The target is an immunity protein from a contact-dependent growth inhibition system in Nocardioidaceae, or possibly one domain of it. Its site combines helical surface with neighboring loops.

Target sequence: MARDRIQELPRKSLSQLEGDDWGDAPDGATPLIKKVHALRHKPVSDLSDEDLRLLLGQGEGLQWLVPIALERLELDPCASGDMAPGALREQVARVSAEYWQRHAAERTRLESVPGCDEE

Starting binder, a 69-residue miniprotein: MNELLRGLTELELDAFYNMKAIFGKFDNEEDFIEYIINSDISEVPLPPSLRRYFKRIQRKLRRARRELQ

Nothing here was measured; every structure and outcome is a computed prediction. Binder helix 1 faces target T30, L32, I33 and Q58, while helix 3 faces target W22, P26, H37 and E60. All swaps are in the binder, and each mutant is built from and compared with the current lead, initially the starting design.

## Mutant 1

Does N18V gain or lose affinity for the target? It gains a great deal, by prediction. In helix 1, N18 hydrogen-bonds to the backbone of target G28, whereas valine rests against that residue. Glycine leaves its backbone exposed, so a compact nonpolar group may fit better than an amide that must shed water to bond. N18V enters the current lead.

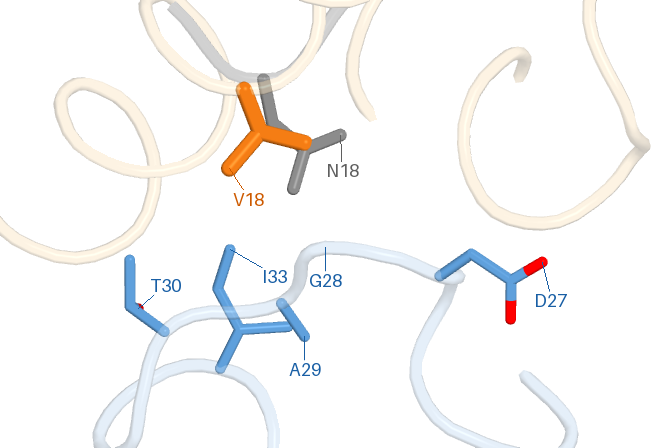
N18V near target G28 and T30, with the old side chain gray, the new one orange and target residues blue. Throughout, dashed lines are the polar contacts of just the one model drawn; the description keeps to bonds found in a majority of the models.

## Mutant 2

What's the likely effect of L11A+V18A+L50F+R52Y? Likely a large loss in binding, with no reliable pose. Alanine would shorten L11's reach toward target L32, I33 and V36, and trim the valine at target G28. Helix 3 also gains aromatic bulk and gives up R52's charge pairing with target D20, so no single swap can be blamed.

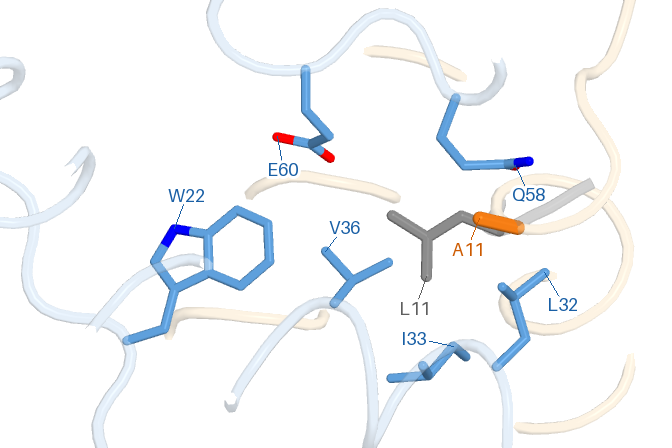
L11A among target W22, L32, I33, V36, Q58 and E60.

## Mutant 3

True or false: Y53L would boost affinity. False; predicted affinity goes down. Y53, in helix 3, both lies against target H37 and hydrogen-bonds to it. Leucine cannot make that bond and contacts target W22 instead. Binder S49 now meets H37, apparently without replacing what tyrosine supplies.

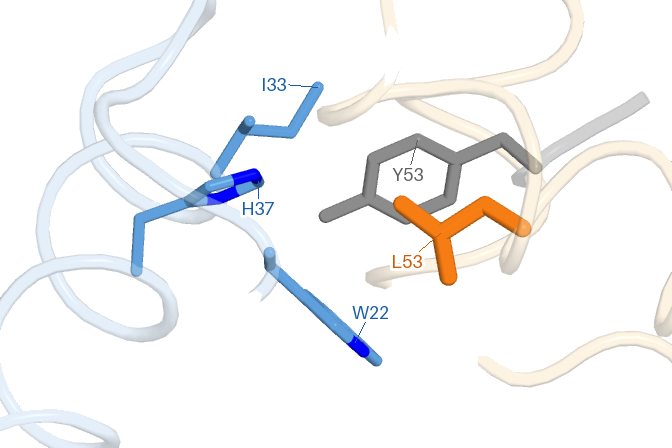
Y53L with target W22, I33 and H37.

## Mutant 4

Suppose E10F+D14N+R52W+Y53R were present. Would this be a poorer binder? Yes, a far poorer one in the prediction, which cannot place it with confidence. The swaps alter residues that contact target L32, T30, D20 and H37, respectively. Losing Y53 is a plausible contributor, given mutant 3.

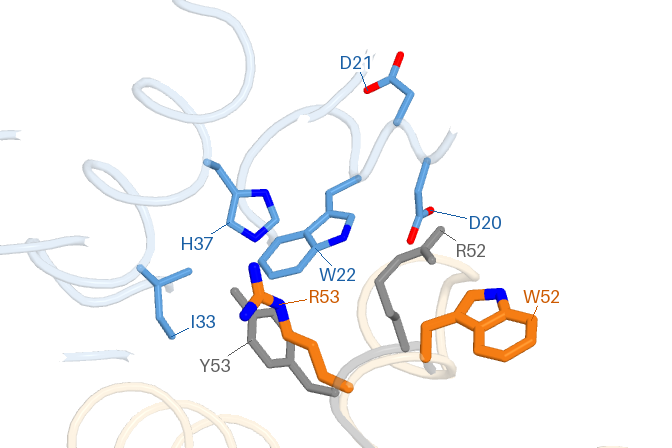
R52W+Y53R overlaid on the current lead's pose, near target D20, W22 and H37.

## Mutant 5

Would the binder bind better or worse after E10D? Neither; predicted binding is similar. In helix 1, E10 leans on target L32. The shorter aspartate keeps the charge, loses that contact and shows a backbone hydrogen bond to target Q58, apparently an even trade. The current lead stays.

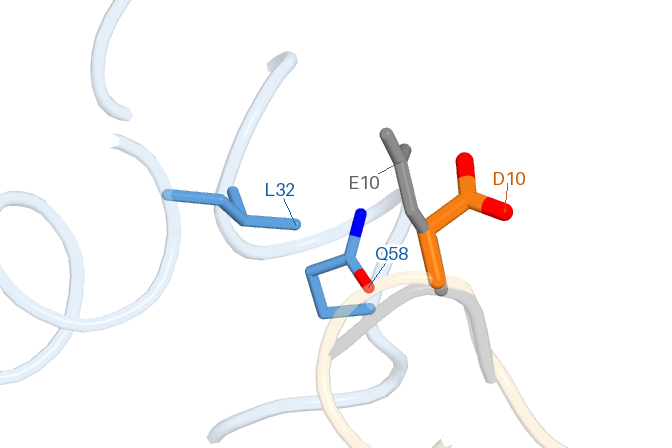
E10D beside target L32 and Q58.

## Mutant 6

Would E12D be expected to raise or lower binding? Raise it, most likely. Neither acid at this helix 1 position makes a lasting contact with the target, so the contacts do not explain the gain. E12D joins N18V in the current lead.

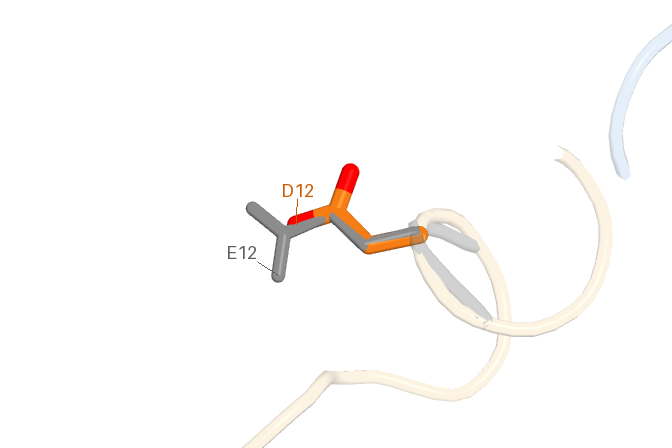
E12D, with no target residue near enough to draw.

## Mutant 7

Does N28T gain or lose affinity? Neither; predicted affinity is conserved. This binder loop position has no stable target contact with either small polar side chain, which may be why it tolerates both. Binder L11 picks up target W22 without evident benefit, and the swap is not kept.

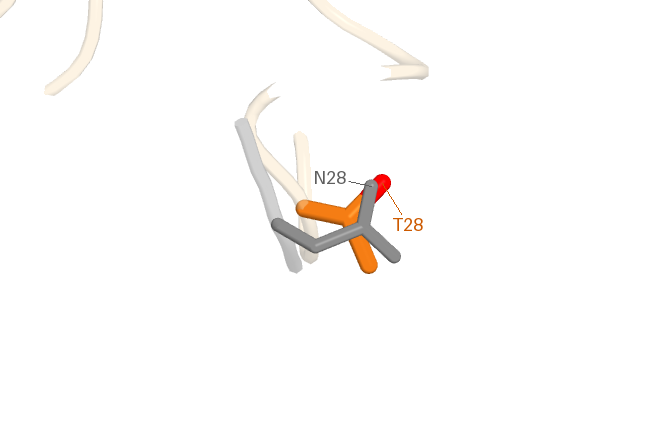
N28T, with no target residue within drawing range.

## Mutant 8

What's the likely effect of I22R+S49K+L50V+R56Q? Likely a large loss in binding. Position 22 only grazes target D27 before and after. K49 reaches target D24 and P26, but the shorter V50 nearly lets go of P26. Glutamine cannot sustain R56's salt bridge to target E60, which binder L11 also stops touching. These losses plausibly outweigh the lysine's contacts.

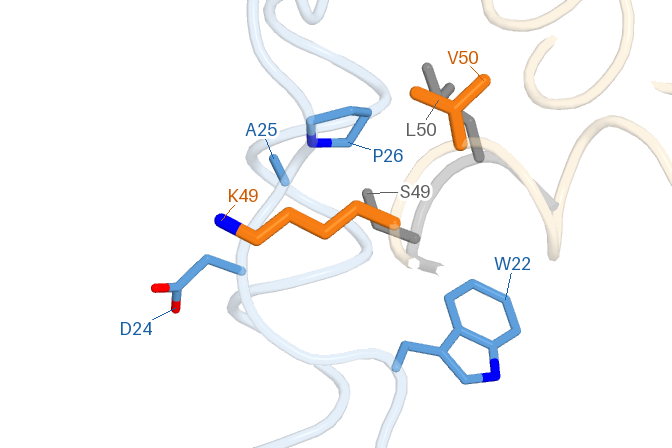
S49K+L50V near target W22, D24 and P26.

## Mutant 9

True or false: Y53R would boost affinity. False; predicted affinity drops sharply. Arginine leaves target H37 to lie against target W22 and form a salt bridge with target E60. Binder R56 gains hydrogen bonds to the backbone of target Q58 and G59, while binder E10 loses its backbone bond to Q58. As with leucine, new contacts seem unable to replace tyrosine's pairing with H37.

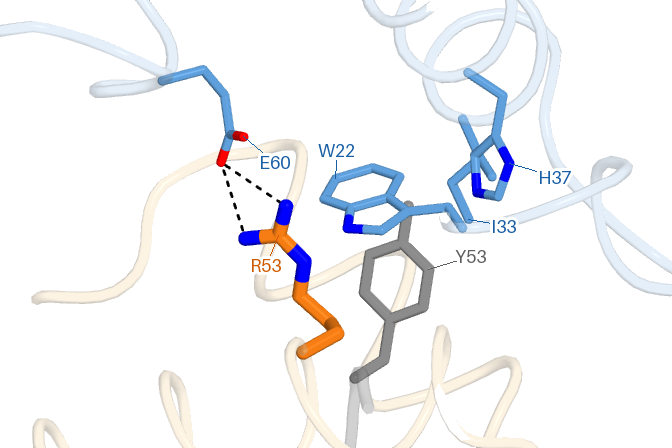
Y53R with target W22, I33, H37 and E60.

## Mutant 10

Suppose A15V+L50M+R52V+R63P were present. Would binding be poorer? Yes, it is predicted to be much poorer. V15 meets target I33 more fully and M50 keeps target P26. V52 retains target W22 but loses the salt bridge to target D20. Proline ends a faint contact with target E98 and may distort helix 3. Binder E10 and L11 also lose contacts, leaving the cause unresolved.

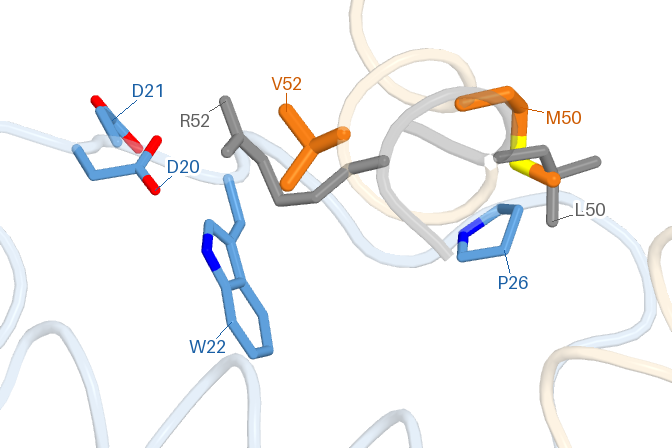
R52V+L50M near target D20, W22 and P26.

## Mutant 11

Would the binder bind better or worse after E10D+F23L+P48E+R52M? Better, according to the prediction. D10 releases target L32 but keeps the backbone bond to target Q58. Positions 23 and 48 make no lasting target contact either way. M52 gives up the salt bridge to target D20, while its flexible nonpolar chain stays against target W22. Binder L11 gains W22, and binder S49 gains target P26.

No swap can take sole credit, though the D20 bridge appears dispensable here. All four enter the current lead.

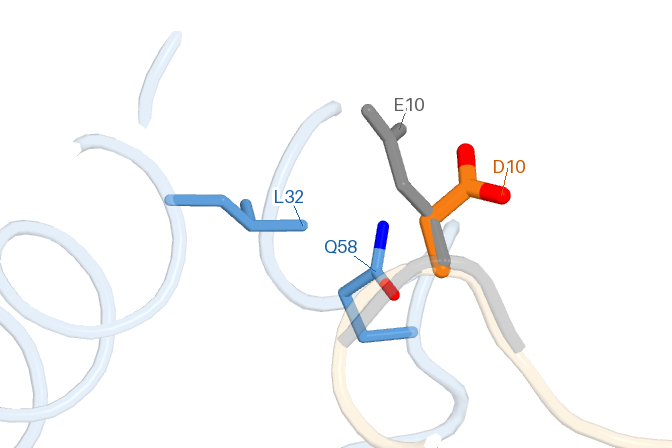
E10D next to target L32 and Q58.

## Mutant 12

Would L11W be expected to raise or lower binding? Lower it greatly, most likely, and no dependable pose emerges. L11 nestles among target W22, L32, I33, V36, Q58 and E60, with a backbone hydrogen bond to Q58. Tryptophan is probably too bulky for this largely nonpolar pocket.

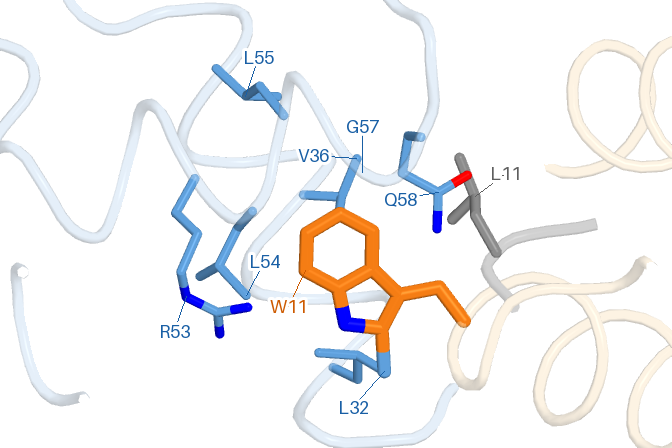
L11W with target L32, V36, L54 and Q58.

## Mutant 13

Does D14N gain or lose affinity? Neither; computed affinity holds level. Asparagine preserves this helix 1 residue's hydrogen bond to target T30 and its contacts with T30 and I33, adding target L32. Shape and hydrogen bonding seem to matter more than charge. The current lead keeps D14.

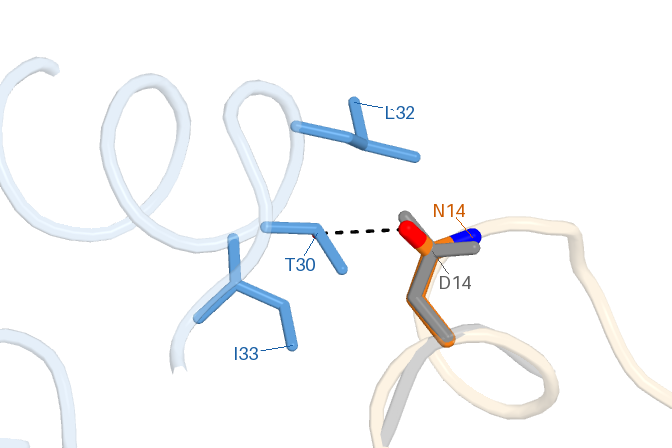
D14N with target T30, L32 and I33.

## Mutant 14

What's the likely effect of D10M+L11N+A15L+M52L? Likely a large loss in binding, with the pose uncertain. Asparagine would put a polar amide into L11's greasy pocket, a reasonable suspect. The other swaps, near target Q58, I33 and W22, could also contribute.

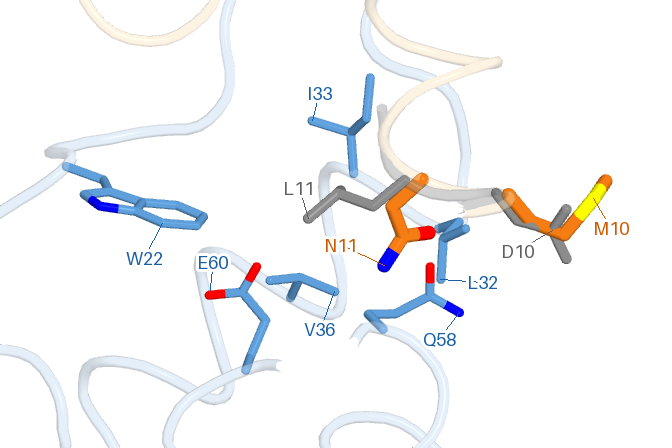
L11N+D10M overlaid on the current lead's pose, near target L32, I33, V36 and Q58.

## Mutant 15

True or false: R56A would boost affinity. False; predicted affinity falls. In helix 3, R56 lays its long side chain against target W22 and pairs its charge with target E60. Alanine does neither, suggesting that this arginine contributes through reach, charge or both.

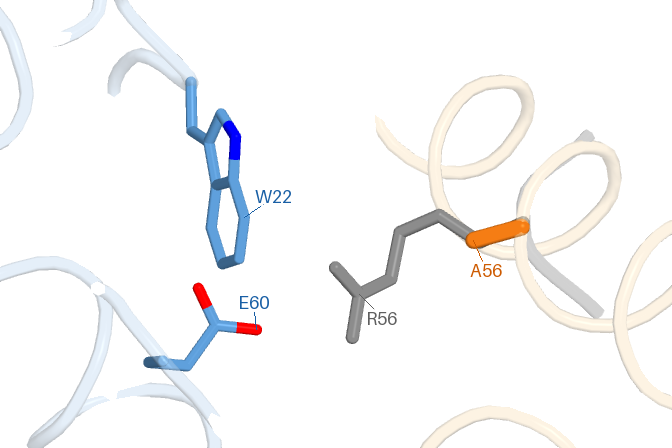
R56A with target W22 and E60.

## Mutant 16

Suppose L11H+L50V+Y53H+R56H were present. Would this be a poorer binder? Yes, a far poorer one by prediction, with no trustworthy placement. Histidine brings polarity to L11's pocket, has less reach than tyrosine toward target H37, and is usually uncharged, a weak partner for target E60. Valine also shortens the side chain at target P26. The individual costs cannot be separated.

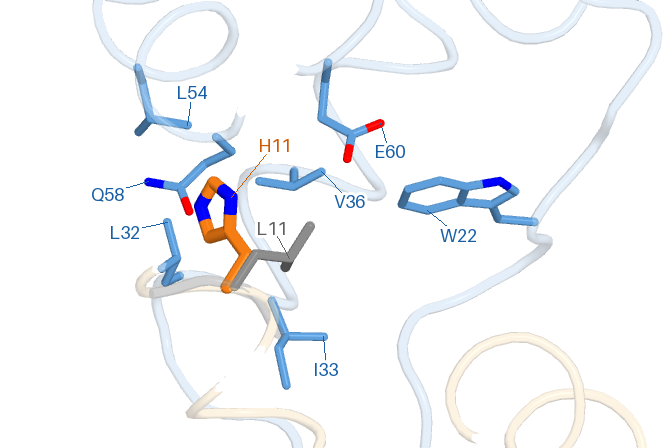
L11H overlaid on the current lead's pose, among target W22, L32, I33 and V36.

## Mutant 17

Would the binder bind better or worse after I22Y? Neither; it should be similar in the model. I22, in helix 1, only brushes target D27, and tyrosine finds no lasting contact. This peripheral position seems to have little at stake, and the swap is not kept.

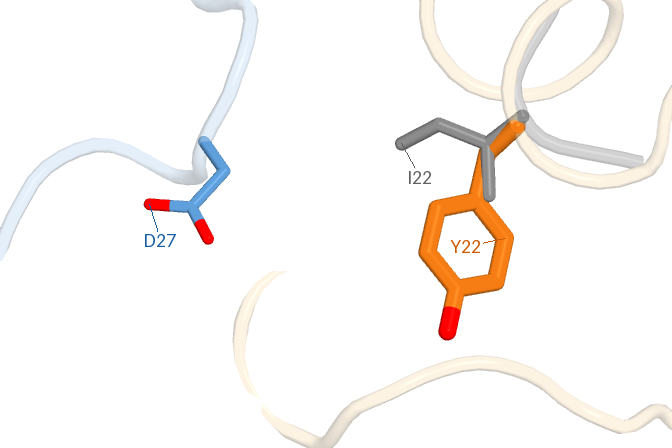
I22Y near target D27.

## Mutant 18

Would D10L+L11M+D14E+R56A be expected to raise or lower binding? Lower it greatly, most likely. L10 trades the backbone bond to target Q58 for contact with target L32. M11 and E14 keep their hydrogen bonds, but both lose target I33. A56 again loses target W22 and E60. The predicted drop exceeds that for R56A alone, suggesting an added cost in helix 1.

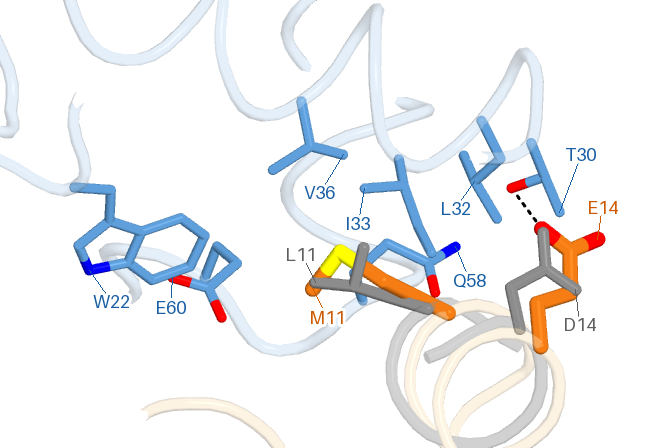
L11M+D14E near target T30, L32, I33 and Q58.

## What the target wants

The best design overall is mutant 11, carrying E10D+E12D+N18V+F23L+P48E+R52M. It has a confidently modelled interface and is predicted to bind far better than the start.

Final sequence: MNELLRGLTDLDLDAFYVMKAILGKFDNEEDFIEYIINSDISEVPLPESLRMYFKRIQRKLRRARRELQ

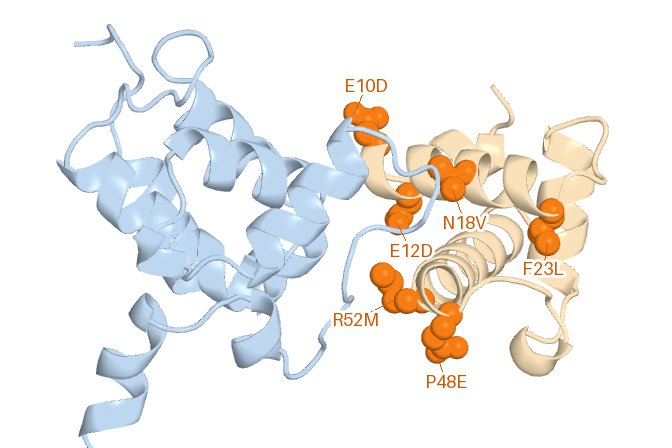
The final complex, with the target pale blue, the binder pale orange and side chains that differ from the start as orange spheres.

In helix 1, the predictions favor leucine at 11, filling the pocket around target L32, I33 and V36. Position 14 needs a hydrogen-bond partner for target T30, and aspartate or asparagine serves. Valine is favored over asparagine at 18, although its contact with target G28 is not a steady feature of the final model. Aspartate is favored at 12 for unclear reasons, and either acid suits 10.

In helix 3, the predictions favor tyrosine at 53 for target H37 and arginine at 56 for target W22 and E60. Binder S49 and L50 cover target P26, and methionine at 52 is compatible with W22, though none of these was changed alone.

The predictions argue against tryptophan at 11 and, less directly, tiny or polar residues there. They also disfavor shortening R56 to alanine or giving up Y53, even in exchange for a new salt bridge.